Shaping a nanobody against a Streptomyces pectate lyase

A phenylalanine on a strand near the start of the chain was the landmark of this site, offering a flat, nonpolar ring for a binder to cover. The target was a pectate lyase from an unclassified Streptomyces, possibly just one domain of it, and the binder was a nanobody, numbered sequentially here rather than by an antibody scheme.

Target sequence: MTVRNFAAEDFGALVRSCGNCSTQYQRTIVLENVEVTAPADRLVGINENFGDSATFRNITIIGDDDRDITICQKYEGTEGGGDPDETGSDPDGTHCRYSSSDITYQ

Starting nanobody: QVQLVESGGGLVQAGGSLRLSCAASGSLFNVLLWGWYRQAPGKQRELVAAILGGRTLIYADSVKGRFTLSRDNAKNTVYLQMNSLKPEDTAVYYCNVDTDGNYWGQGTQVTVSS

All structures and effects on binding described here were computed, and none was measured.

At the outset, the target's F6 was covered by the binder's framework residue L47 and by L52 and I58 of CDR2, the second binding loop. In CDR1, L32 and L33 lay against the target's M1, while D98 of CDR3 formed a salt bridge with the target's R27. Each variant was built on the current lead, initially this design, and compared with it.

Due to G53S and I58V, the predicted interaction was greatly reinforced. In CDR2, G53 had only grazed the target's L14, whereas serine hydrogen-bonded to the backbone of the target's R16, and the neighboring G54 gained a backbone-to-backbone bond with L14. The smaller V58 still covered F6, although L52 lost that ring and L32 lost the target's V15. The new hydrogen bonds plausibly outweighed the lost packing, but neither swap was tested alone. This variant became the current lead.

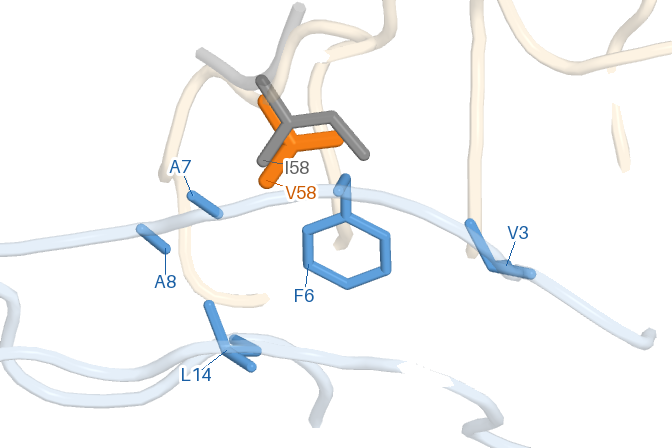
I58V is shown near the target's V3, F6 and L14, with the old side chain gray, the new one orange and target residues blue, as in all the close-ups. These views use one predicted model apiece and draw its polar contacts as dashes; the text counts only contacts that most of the models share.

With L32Y and G54L, modelled binding weakened sharply. The binder's L32 had touched the target's M1, S17 and R27, and G54 had held the backbone of L14. Both replacements added bulk, which may have crowded the interface, but the complex could not be modelled reliably enough to tell.

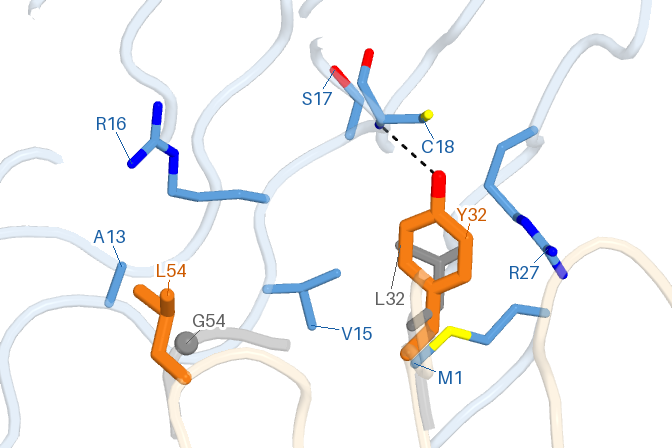
L32Y and G54L are shown with the target's M1, A13, R16 and R27.

The variant carrying V31W and G54V gave a large loss of predicted affinity. V31 in CDR1 had only brushed the target's R27, and no dependable placement emerged to show what tryptophan did there. Glycine can adopt backbone angles that branched valine resists, so the bond from position 54 to the target's L14 may have suffered.

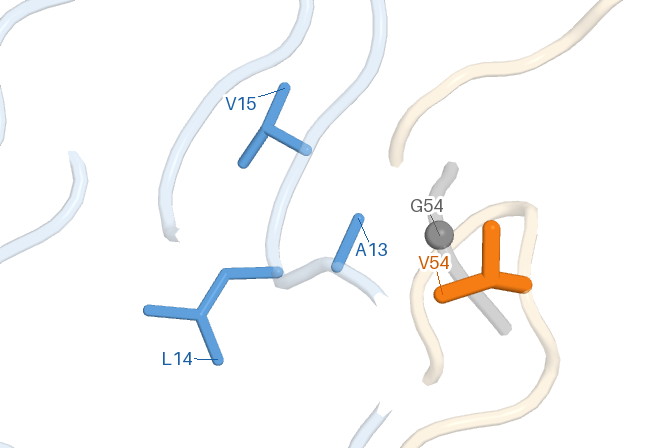
G54V is shown beside the target's A13, L14 and V15.

The bottom line on L52A and Y59E was much poorer predicted binding. L52 had rested against the target's L14 and V15, while Y59, also in CDR2, had skimmed F6 and A7. The new binding arrangement was uncertain, but alanine would be expected to leave much of that nonpolar patch uncovered.

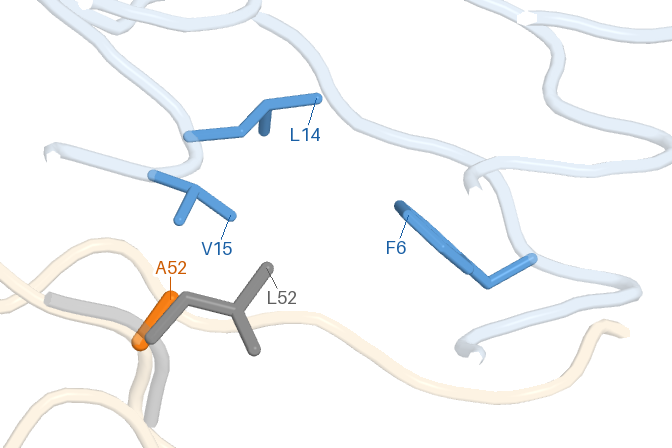
L52A is shown near the target's F6, L14 and V15, with the variant laid onto the earlier design's pose.

For G54Y and Y59W, computed binding worsened greatly. Y54 lay against the target's A13 and R16 and hydrogen-bonded to R16, while W59 made a backbone bond with A7. Glycine's bond to the target's L14 was gone, however, and the added contacts evidently did not compensate for whatever the swaps cost.

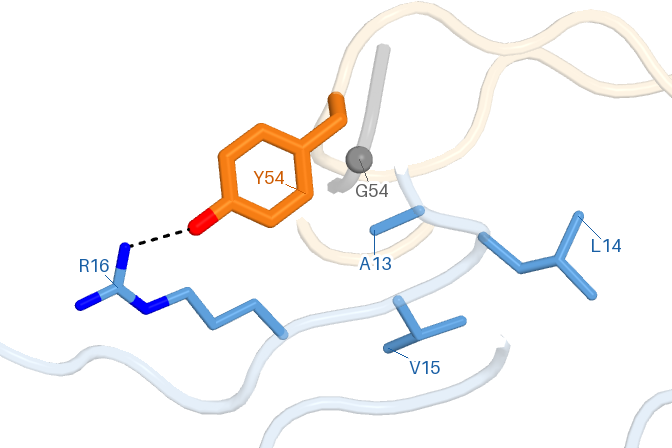
G54Y is shown with the target's A13, L14, V15 and R16.

Due to N30M and S53F, the predicted interaction was severely undermined. N30 in CDR1 had touched the target's C21 and bonded through its backbone to R27. Phenylalanine is far larger than serine and has no hydroxyl to offer the target's R16 backbone, which suggested a cause, though the model settled on no trustworthy arrangement.

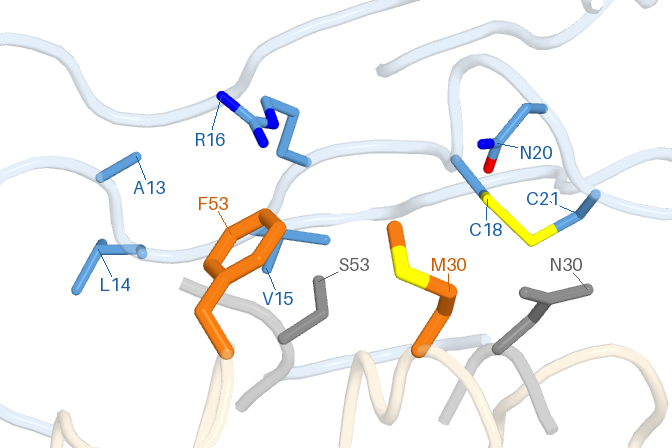
N30M and S53F are shown with the target's L14, R16, C18 and C21.

With T56M and D100Q, predicted binding fell steeply, and the binder's position became uncertain. D100 in CDR3 had been only loosely in touch with the target's Y25 and R27. T56 in CDR2 had done more, meeting the target's F11 and L14 and hydrogen-bonding to the A13 backbone. Methionine could imitate threonine's nonpolar side but not its hydroxyl.

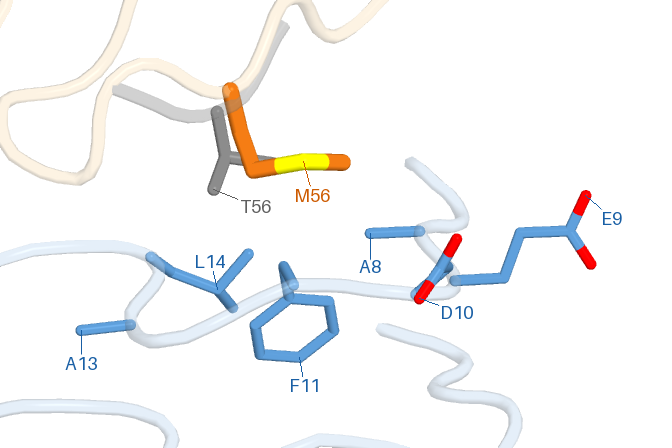
T56M is shown among the target's F11, A13 and L14.

The variant with V58L and Y59N showed a loss of predicted affinity, though not a drastic one. L58 still reached the target's F6, but N59 kept no consistent contact. Elsewhere, the binder's L33 lost the target's V3, and L47 lost F6. A differently shaped side chain beside the ring may have disturbed the surrounding fit.

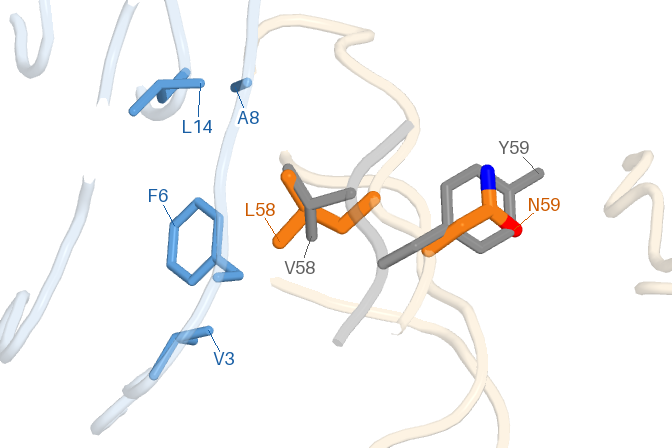
V58L and Y59N are shown with the target's V3, F6, A8 and L14.

For S53W and T99L, the bottom line was far poorer modelled binding, with no reliable structure of the complex. T99 in CDR3 had bonded to the target's R27 through its backbone, which leucine could in principle also do. Tryptophan in place of a small serine bonded to the target's R16 was the more obvious suspect, though this remained an inference.

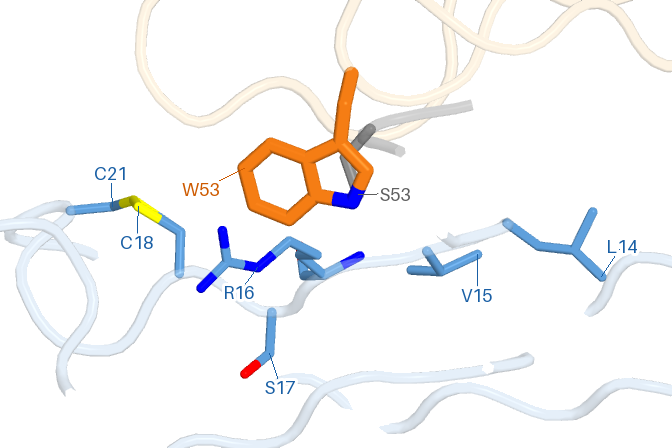
S53W is shown near the target's V15, R16 and S17, with the variant laid onto the earlier design's pose.

When G54I and D100T were introduced, predicted binding worsened markedly. T100 stayed as loosely engaged as the aspartate. I54 touched the target's A13 and R16 but lacked the backbone bond to L14. Although the binder's N30 gained the target's C18, L52 lost V15 and T56 lost L14, as if the added side chain had pried CDR2 away.

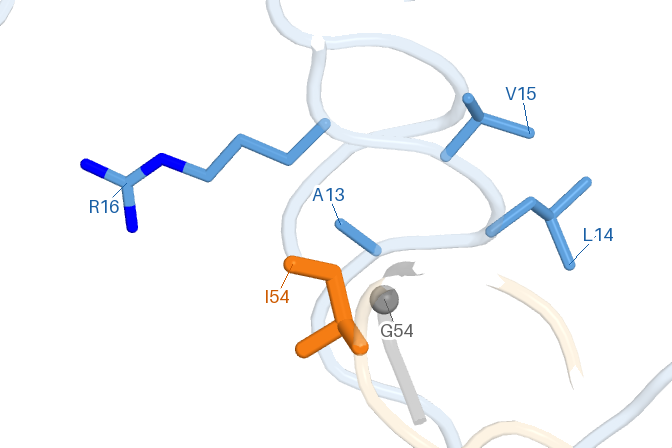
G54I is shown against the target's A13, L14, V15 and R16.

Due to S53D and G54R, the computed interaction was badly undermined. D53 formed a salt bridge with the target's R16 in place of serine's bond to its backbone, while R54 lost the link to L14 and found no lasting partner. An attractive charge pair thus failed to rescue a variant missing those backbone bonds.

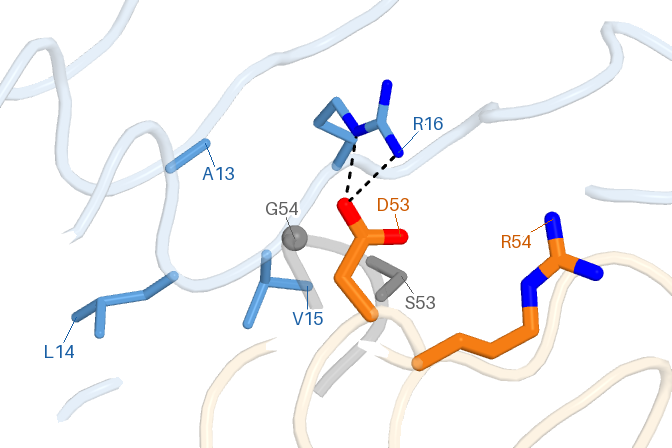
S53D and G54R are shown with the target's A13, L14, V15 and R16.

With N30Q and T56L, predicted binding weakened. Q30 reached the target's C18 as well as C21, but the backbone bond to R27 disappeared. L56 kept the target's F11 while giving up L14 and the hydrogen bond to A13. Extra surface contact seemed a poor exchange for polar anchoring.

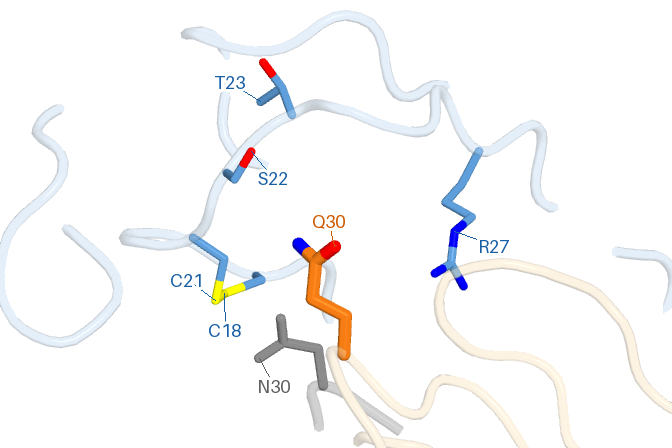
N30Q is shown near the target's C18, C21 and R27.

The variant combining L52G and G54E gave a heavy loss of predicted affinity and could not be placed with confidence. It removed the side chain that had covered the target's L14 and V15, and put a charge where glycine had met the L14 backbone. Either could have unseated CDR2.

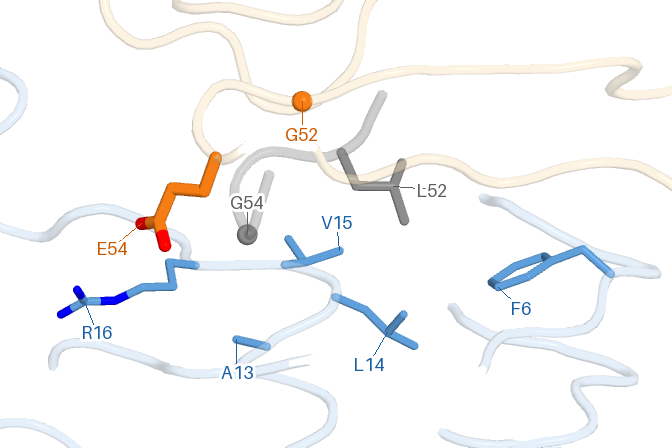
L52G and G54E are shown near the target's F6, L14 and V15, with the variant laid onto the earlier design's pose.

The bottom line on L32Y and G54N was much poorer computed binding, again without a credible placement. Asparagine is often the closest substitute for glycine in a tight turn, yet it did no evident good opposite the target's L14. Because tyrosine again replaced the leucine touching the target's M1, S17 and R27, the blame could not be divided.

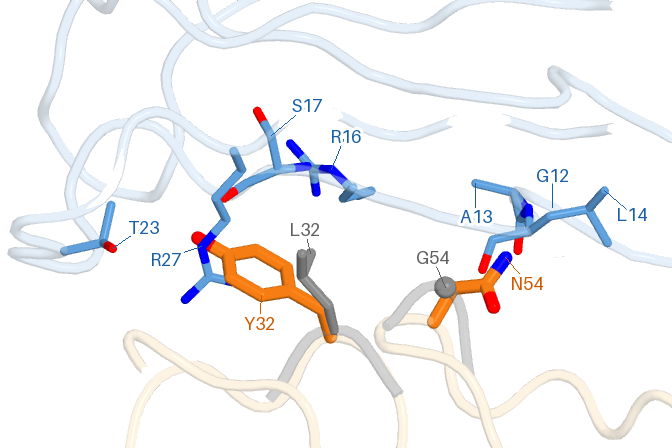
L32Y and G54N are shown near the target's L14, S17 and R27, with the variant laid onto the earlier design's pose.

In the case of N30R and L32I, predicted binding worsened greatly. R30, like glutamine before it, touched the target's C18 and C21 but lacked the backbone bond to R27. I32 kept the target's M1 and R27 but lost S17, and L52 slipped off V15. Long side chains at position 30 may have displaced the CDR1 backbone.

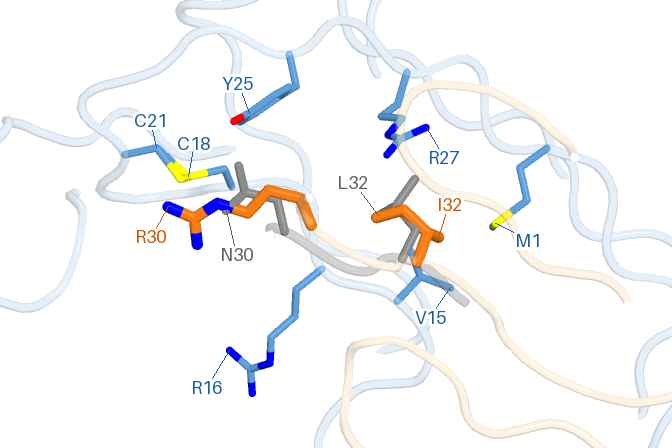
N30R and L32I are shown with the target's M1, C18, C21 and R27.

Due to L52M and S53M, the modelled interaction was strongly undermined, leaving no well-defined complex. Methionine kept the nonpolar character of position 52, opposite the target's L14 and V15, but changed its shape. At position 53 it added length and removed the hydroxyl suited to the target's R16 backbone.

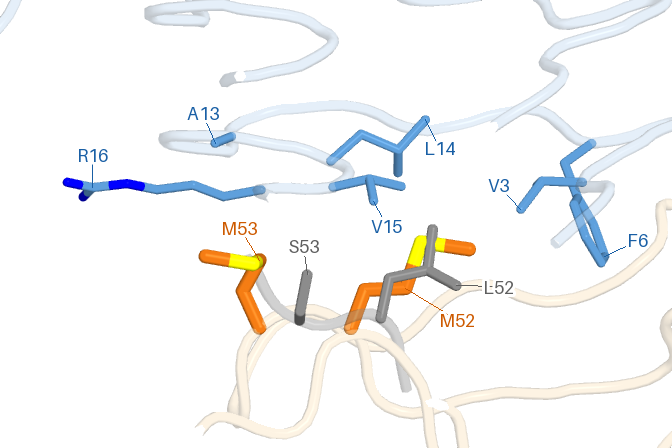
L52M and S53M are shown with the target's F6, L14, V15 and R16.

With N30G and D100Y, predicted binding improved. G30 gave up the target's C21 but preserved the backbone bond to R27. Y100 settled against the target's Y25 and R27, which aspartate had hardly reached. An aromatic ring suits both another ring and arginine's flat, charged tip, although the gain belonged to the two swaps jointly. This variant became the current lead, keeping S53 and V58.

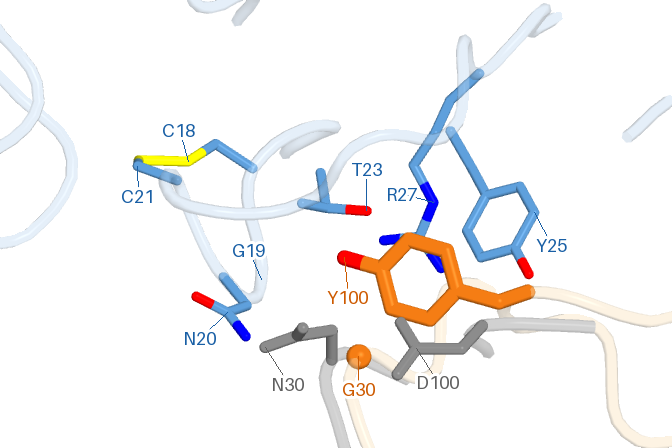
N30G and D100Y are shown with the target's C21, Y25 and R27.

The variant bearing S53Q and V58Q showed a large loss of predicted affinity, and its geometry was uncertain. Glutamine can form hydrogen bonds, but was probably too long to copy serine's bond to the target's R16. At position 58 it set a polar amide where valine had covered the target's F6.

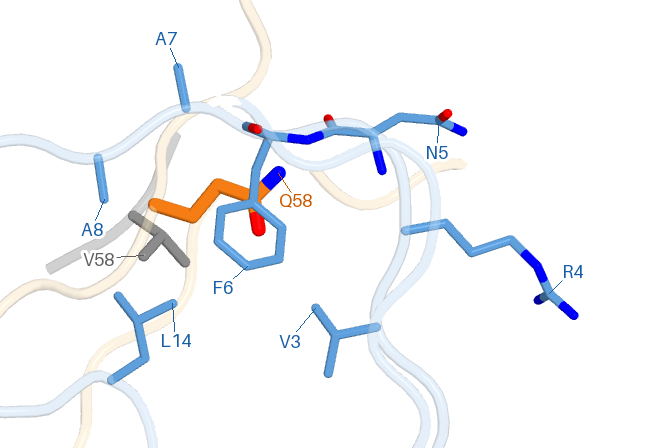
V58Q is shown near the target's V3, F6 and L14, with the variant laid onto the earlier design's pose.

The bottom line on S53I and Y59L was far poorer predicted binding, with no convincing placement. In the current lead, Y59 made a backbone bond with the target's A7, which its ring may have helped to position. Isoleucine, meanwhile, had no side-chain donor to offer the target's R16 backbone.

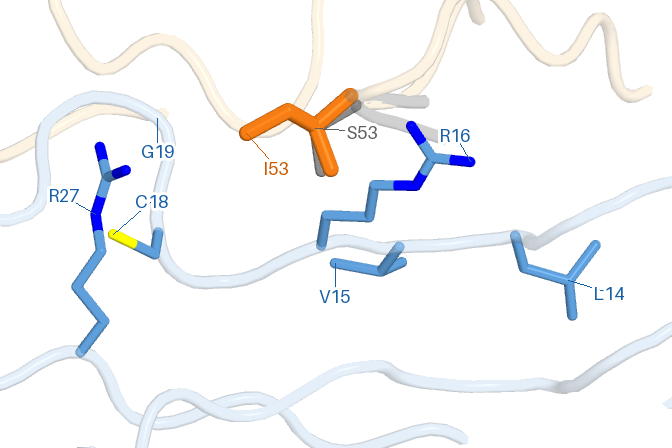
S53I is shown near the target's L14, V15 and R16, with the variant laid onto the earlier design's pose.

The best design overall carried N30G, G53S, V58 in place of I58, and D100Y. It had a confidently modelled interface and was predicted to bind far better than the starting nanobody.

Final nanobody: QVQLVESGGGLVQAGGSLRLSCAASGSLFGVLLWGWYRQAPGKQRELVAAILSGRTLVYADSVKGRFTLSRDNAKNTVYLQMNSLKPEDTAVYYCNVDTYGNYWGQGTQVTVSS

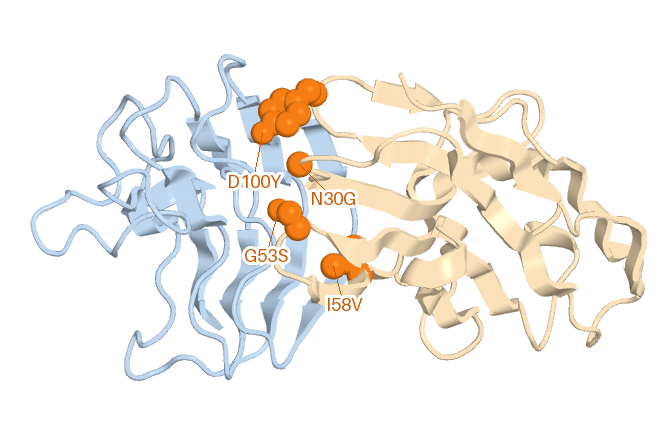
The whole final complex is shown with the target pale blue, the binder pale orange and the side chains that differ from the start as orange spheres.

The predictions favored a binder whose CDR2 lay close along the target's A13 to R16 loop and hydrogen-bonded to its backbone. That meant a small hydroxyl at position 53, glycine at 54 and threonine at 56. Around these, they favored fitted nonpolar side chains: L52 against the target's L14 and V15, L47 and V58 against F6, and L32 and L33 around M1, with Y59 bonding to A7 through its backbone. At the target's R27, they favored backbone bonds from G30 and T99, and an aromatic ring at position 100 that also reached Y25.

The changes to avoid were larger side chains at binder positions 53 and 54, long ones at 30, loss of the hydroxyl at 56, and trimming of L52. Because swaps always came in pairs, these preferences were inferred from recurring patterns. The clearest was that new side-chain contacts, even a salt bridge, never improved predicted binding when a hydrogen bond involving the backbone was lost along the way.